# Side-chain replacements in a minibinder against a DinB-like domain-containing protein

The target was a DinB-like domain-containing protein from Cytophagales.

Target sequence: MNPFSTPPAATEYAPFYHTYVRLIPGDPLAALRAQPQELRRLLAGLTEEQALLRYAPGKWSIKESLVHMVDTERIFAYRALRIARADTTPLPGFDQDDYVPASGADARPLADILREYDTVRAASLSLLESVTAEMVGRQGTASGQPVSVRALAYILAGHEAHHLHILQERYLPQLAG

Starting binder sequence: MTKEEVFESYAESLASSEDRKMKKFAERFIENSEELKREFLERVEETGGELTPEEAFDILVDVQMEVFPELFD

Here is the predicted structure of the unmutated complex.
């Protein structure tokens, strides 16, 4: 039985994260399993030069966006791990506007970034597949807000879905033009 | 929870976050709180006024995305 088949209740996450939770109507593990292929479909044929595209001033390049997705997944999976272990230590936030410029993403080959993406996703899935019905509802504190293991899975998958949507709707049309 | 209380709960969550992205949203939310509240309450009224917390949050997310689409990129 998949403990993640029931969406989190509103009490299981900070209200802002509904932005991501609502994008995953059913099974976040199914979404996480499907997203790597969807990402590769969207990026098919992309050159290194195209991967540096920013669709507007002040926005990330495609490479930076991908590294942001990977960094965020590592952090959400880390939170899920600790909370699944019933660790009640308040977990710090992170600042994506500091992480992205510090990442060196634009200097990395796209294939290298995608290899990291796959490796991180595999680790996340392995962790989440080990979560039991007893663990899935455990709650902790991240960035000063409550969150459950269940919610983190939905937030992770939804955050990825959001960025895949942005890639498709904002970045790719400027390349097809 | 009343529709006004849902709105205020969301505002409190943004304002109390340690996350810089949520602090940025909180600043924009406060700057536009009257417009956001008016739009939110109008849409809640259109549904007949009986919503789960999740449905109310869904409406509020829609309103924010219409007012601040650039913050969701």
């Amino acid at each position: 039985m998949n403990p993640f088949s029931t969406p989190p209740a509103a009490t299981e996450y900070a209200p802002f994260y509904h932005t991501y939770v609502r994008l995953i109507p059913g099974d976040p593990l199914a979404a996480l399993r499907a997203q790597p292929q969807e990402l590769r479909r969207l990026l098919a044929g992309l050159t290194e030069e195209q991967a540096l595209l920013r669709y507007a001033p002040g926005k990330w390049s495609i490479k930076e966006s991908l590294v942001h997705m990977v960094d965020t997944e590592r952090i959400f999976a880390y939170r899920a791990l600790r909370i699944a272990r019933a660790d009640t230590t308040p977990l710090p936030g992170f600042d994506q506007d500091d992480y992205v410029p510090a990442s060196g993403a634009d200097a990395r080959p796209l294939a290298d970034i995608l290899r990291e993406y796959d490796t991180v996703r595999a680790a996340s899935l392995s962790l989440l597949e080990s979560v039991t019905a007893e663990m899935v509802g455990r709650q902790g504190t991240a960035s000063g807000q409550p969150v459950s293991v269940r919610a983190l899975a939905y937030i992770l998958a939804g955050h990825e879905a959001h960025h895949l949507h942005i890639l498709q709707e904002r970045y790719l049309p400027q390349l097809a033009g | 929870m009343t529709k006004e209380e849902v709105f205020e709960s969301y505002a409190e969550s943004l304002a109390s976050s340690e996350d810089r992205k949520m602090k940025k949203f909180a600043e924009r939310f406060i700057e536009n709180s009257e417009e956001l509240k008016r739009e939110f309450l109008e849409r809640v009224e259109e549904t007949g006024g009986e919503l789960t917390p999740e449905e109310a949050f869904d409406i509020l997310v829609d309103v924010q995305m219409e007012v601040f689409p650039e913050l969701f990129d």

All structures and binding effects described here were predicted by computation, and none was measured.

(1) Lysine in place of the binder's Glu54 left the modelled interaction about as strong as before. Glutamate, in the third helix, had packed against target Ala10 and hydrogen-bonded to its backbone. Lysine bonded to the backbone of target Pro8 instead and lay against Ala10 and His18, while binder Val61 lost contact with His18. Either charge appeared acceptable, and the parent sequence was retained.

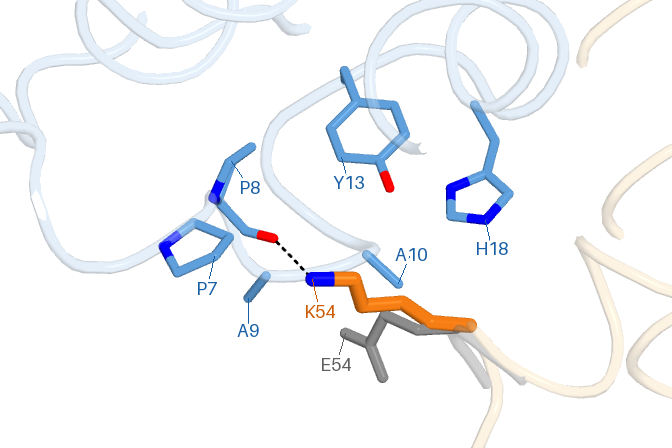
Lysine in place of Glu54 near target Pro8, Ala10 and His18, with the old side chain gray, the new one orange and target residues blue. Only one of the repeated predictions is pictured each time, with dashes for its possible hydrogen bonds; some don't hold up in repeat predictions, and the text doesn't count them.

(2) Phenylalanine in place of the binder's Tyr10 weakened the modelled interaction. This first-helix tyrosine had rested on target Pro15 and Phe16, whereas the mutant could not be positioned reliably. The replacement removed only a hydroxyl group, and the original contacts did not explain why that mattered.

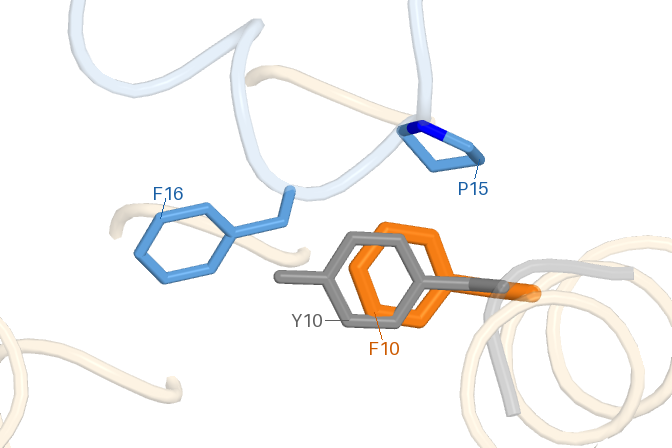
Phenylalanine in place of Tyr10, with target Pro15 and Phe16.

(3) With tyrosine in place of the binder's Glu18, the modelled interaction became weaker. Glutamate, in the loop after the first helix, had touched target Ser143 and shared a backbone-to-backbone hydrogen bond with it. The mutant's placement was uncertain, but a bulky ring may have fitted poorly where the two loops met.

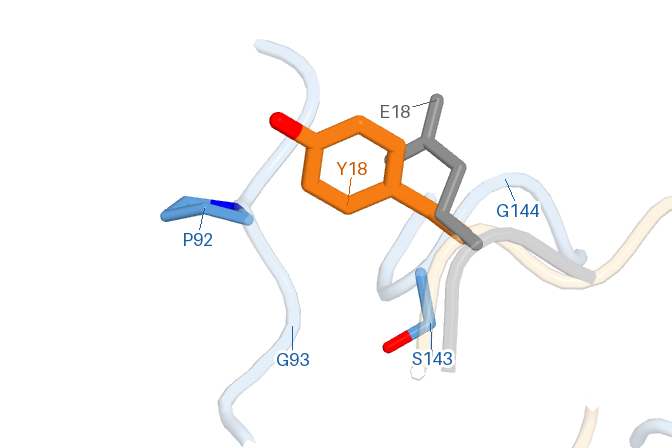
Tyrosine in place of Glu18, with target Ser143 and Gly144.

(4) Glutamate in place of the binder's Arg20 gave a weaker modelled interaction. From the second helix, arginine had packed against target Asp95 and formed salt bridges with Asp95 and Asp98. No dependable arrangement emerged for the mutant, probably because a negative charge now faced this acidic patch.

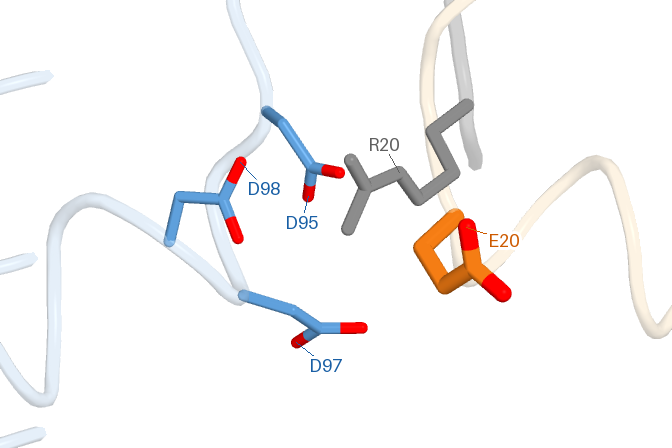
Glutamate in place of Arg20, with target Asp95, Asp97 and Asp98.

(5) Proline in place of the binder's Glu54 reduced the strength of the modelled interaction. How this mutant sat on the target was unresolved. Since lysine had been tolerated, loss of negative charge was an unlikely cause. Proline cannot donate a hydrogen bond or reach far, and it may also have strained the helix.

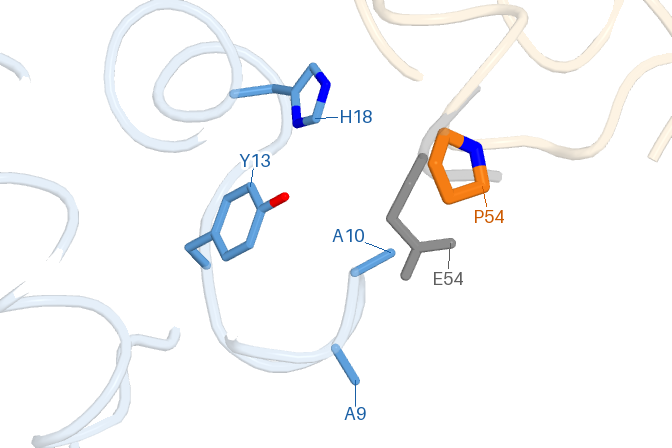
Proline in place of Glu54, with target Ala9, Ala10, Tyr13 and His18.

(6) For lysine in place of the binder's Phe72, the modelled interaction was weaker. In the C-terminal tail, phenylalanine had lain against target Thr19, with its backbone hydrogen-bonded to target His162. The mutant's geometry was unreliable, although a flexible, charged chain would plausibly cover Thr19 less well than a ring.

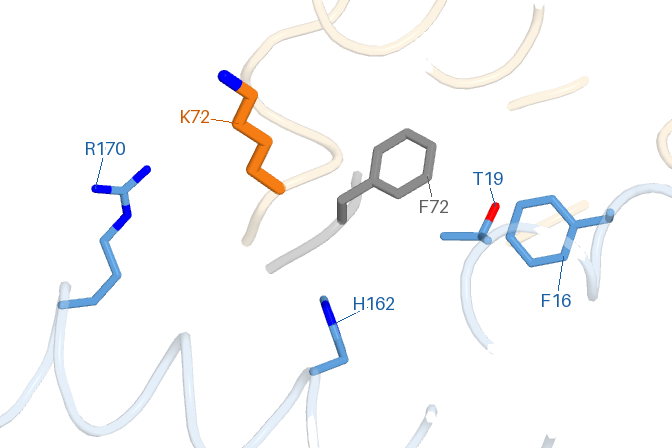
Lysine in place of Phe72, with target Phe16, Thr19, His162 and Arg170.

(7) Aspartate in place of the binder's Ser16 led to a weaker modelled interaction. This first-helix serine had hydrogen-bonded to target Gln145, and the mutant had no well-defined position. Aspartate adds charge and cannot normally donate a hydrogen bond through its side chain, either of which might have mattered.

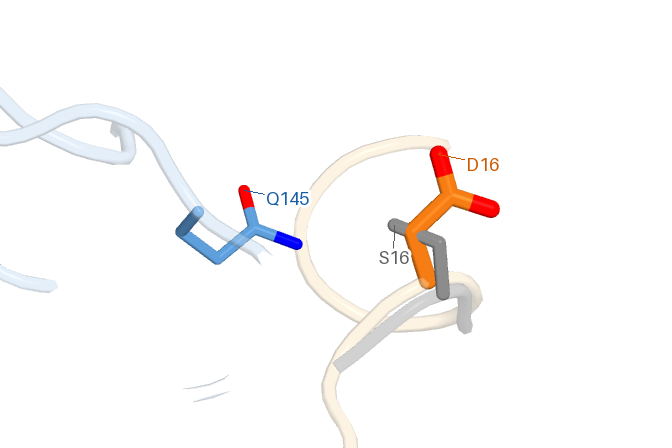
Aspartate in place of Ser16, with target Gln145.

(8) Glutamine in place of the binder's Asp58 made the modelled interaction much weaker. Aspartate, in the third helix, had engaged target Arg22 through packing, a backbone hydrogen bond and a salt bridge. The mutant could not be located with certainty. Neutral glutamine cannot form that salt bridge, the likeliest explanation, though it is also longer.

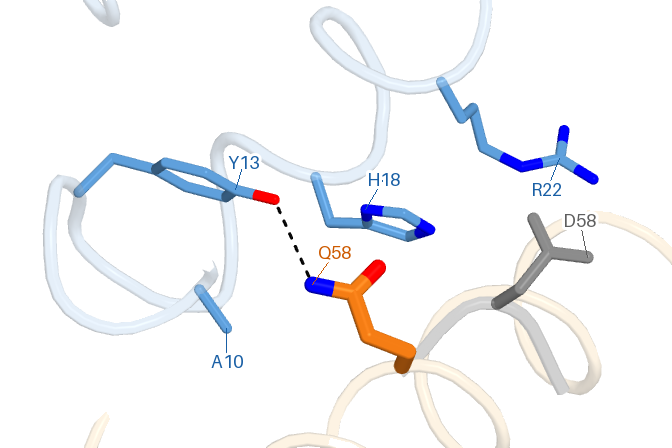
Glutamine in place of Asp58, with target His18 and Arg22.

(9) With isoleucine in place of the binder's Val61, the modelled interaction became much stronger. Both side chains packed from the third helix against target His18, Thr19 and Arg22, and binder Glu54 now reached His18 too. The extra carbon probably filled the same site more snugly. This mutant became the parent sequence.

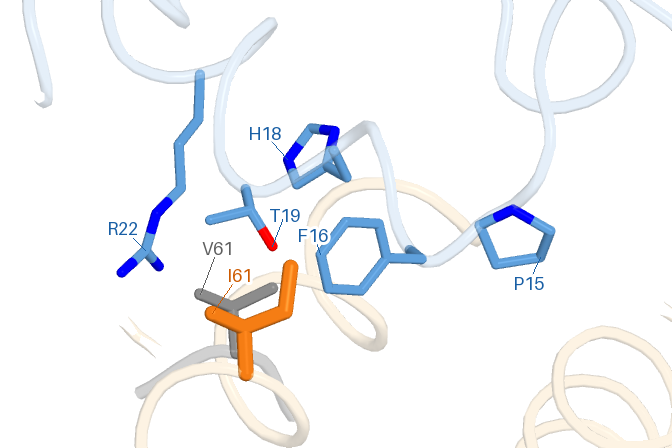
Isoleucine in place of Val61, with target His18, Thr19 and Arg22.

(10) Arginine in place of the binder's Lys24 produced a weaker modelled interaction than the new parent sequence. Both residues formed a salt bridge from the second helix to target Asp97, so the contacts did not account for the difference.

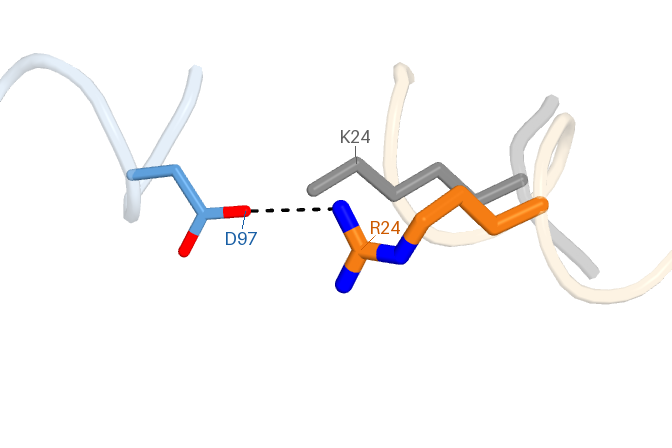
Arginine in place of Lys24, with target Asp97.

(11) Glutamate in place of the binder's Leu14 greatly weakened the modelled interaction. This first-helix leucine had packed against target Phe16, whereas the mutant yielded no trustworthy complex. Burying a carboxylate beside an aromatic ring is costly, which probably contributed.

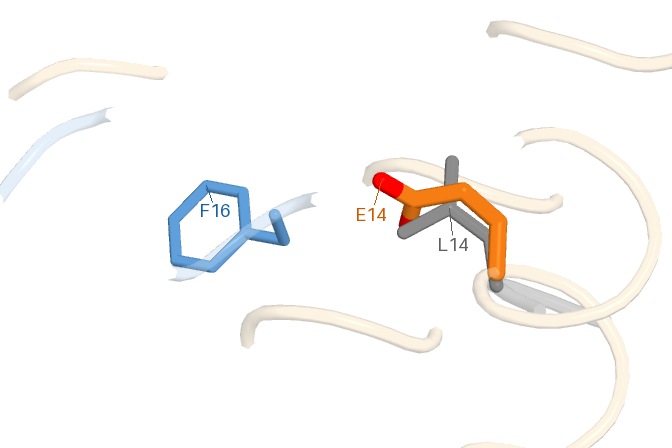
Glutamate in place of Leu14, with target Phe16.

(12) For glycine in place of the binder's Ser13, the modelled interaction was weaker. Serine had touched target Pro15 and hydrogen-bonded to target Gln145 through both side chain and backbone. Glycine only grazed Gln145. The missing side chain offered one explanation, and a more flexible first helix another.

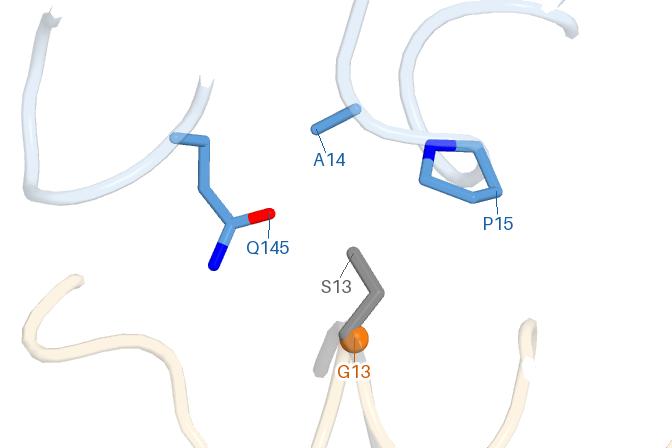
Glycine in place of Ser13, with target Pro15 and Gln145.

(13) Leucine in place of the binder's Phe25 left the modelled interaction far weaker. Leucine still reached target Phe16 from the second helix, while binder Glu18 gained contact with target Gly144 and binder Phe57 lost target Ala10. The result suggested that hydrophobicity alone was insufficient here, and that the ring's size or flat shape mattered.

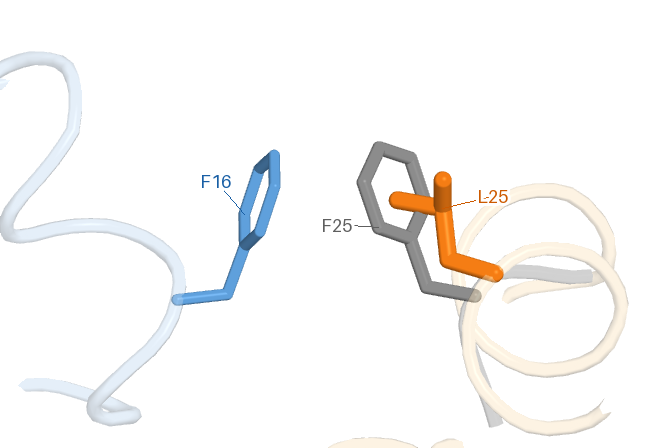
Leucine in place of Phe25, with target Phe16.

(14) Glutamine in place of the binder's Met22 strengthened the modelled interaction. Methionine, in the second helix, had packed against target Phe16 and Tyr17. Glutamine gave up Tyr17, kept Phe16 and hydrogen-bonded to target Gln145, while binder Lys21 also came against Phe16. Its polar tip apparently suited the edge of this aromatic patch. The mutant, which retained Ile61, became the parent sequence.

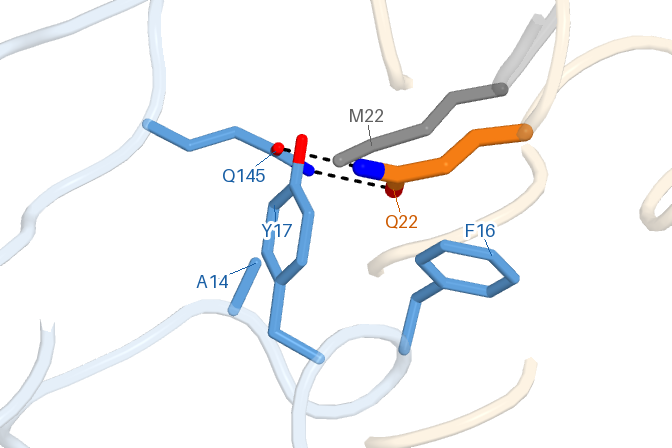
Glutamine in place of Met22, with target Phe16, Tyr17 and Gln145.

(15) With glutamine in place of the binder's Glu18, the modelled interaction was essentially unchanged. In this parent sequence, glutamate only brushed target Ser143 and Gly144. Glutamine packed against Ser143 and hydrogen-bonded to the Gly144 backbone, without evident benefit, and was not carried forward. Together with the tyrosine mutant, this suggested that shape mattered more than charge here.

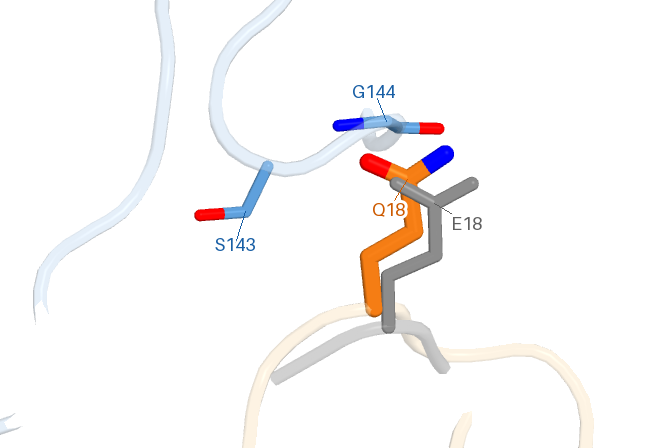
Glutamine in place of Glu18, with target Ser143 and Gly144.

(16) Phenylalanine in place of the binder's Ala11 gave a much weaker modelled interaction. Neither residue touched the target consistently from this first-helix position. Elsewhere, binder Lys21 lost its hydrogen bond to target Tyr20, binder Phe57 its packing on target Ala10, and binder Asp73 its salt bridge with target Arg170. The backbone of binder Glu70 gained a hydrogen bond to target Lys59. Such scattered changes suggested that the large ring had disturbed the binder's own helix packing.

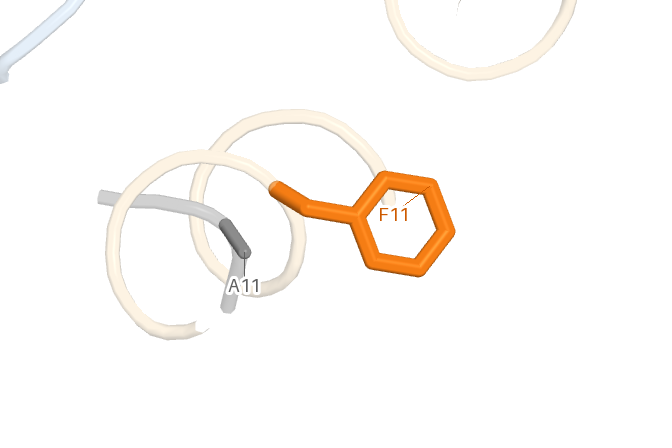
Phenylalanine in place of Ala11, with no target residue close enough to be drawn.

The best design carried isoleucine in place of Val61 and glutamine in place of Met22. Its modelled interaction was much stronger than that of the starting binder, and its interface was predicted with confidence.

Final binder sequence: MTKEEVFESYAESLASSEDRKQKKFAERFIENSEELKREFLERVEETGGELTPEEAFDILIDVQMEVFPELFD

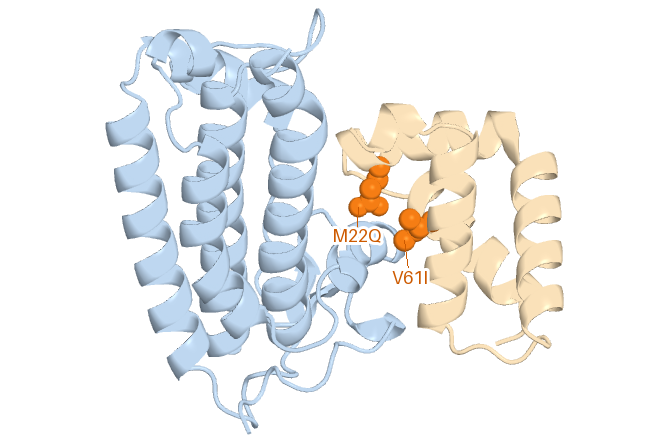
The final complex, with the target pale blue, the binder pale orange and the side chains that differ from the start as orange spheres.

The predictions favored close nonpolar packing around target Pro15 and Phe16, provided by binder Tyr10, Leu14, Phe25 and Phe57, with a small serine at binder position 13 and a glutamine at 22 spanning target Phe16 and Gln145. Against target His18, Thr19 and Arg22, they preferred isoleucine to valine at binder position 61, with Phe72 also covering Thr19. Complementary charges accompanied this packing: binder Asp58 and Asp62 faced target Arg22, binder Arg20 and Lys24 faced target Asp95, Asp97 and Asp98, and binder Asp73 faced target Arg170. Binder positions 18 and 54 each accepted another long polar side chain.

Within the binder, the predictions argued against neutralizing Asp58, reversing the charge of Arg20, introducing charge at Leu14, Ser16 or Phe72, and placing bulky rings at 11 or 18, glycine at 13 or proline at 54. Even conservative replacements of Tyr10, Lys24 and Phe25 were disfavored, so the modelled interface appeared to require particular side-chain shapes as well as suitable chemistry.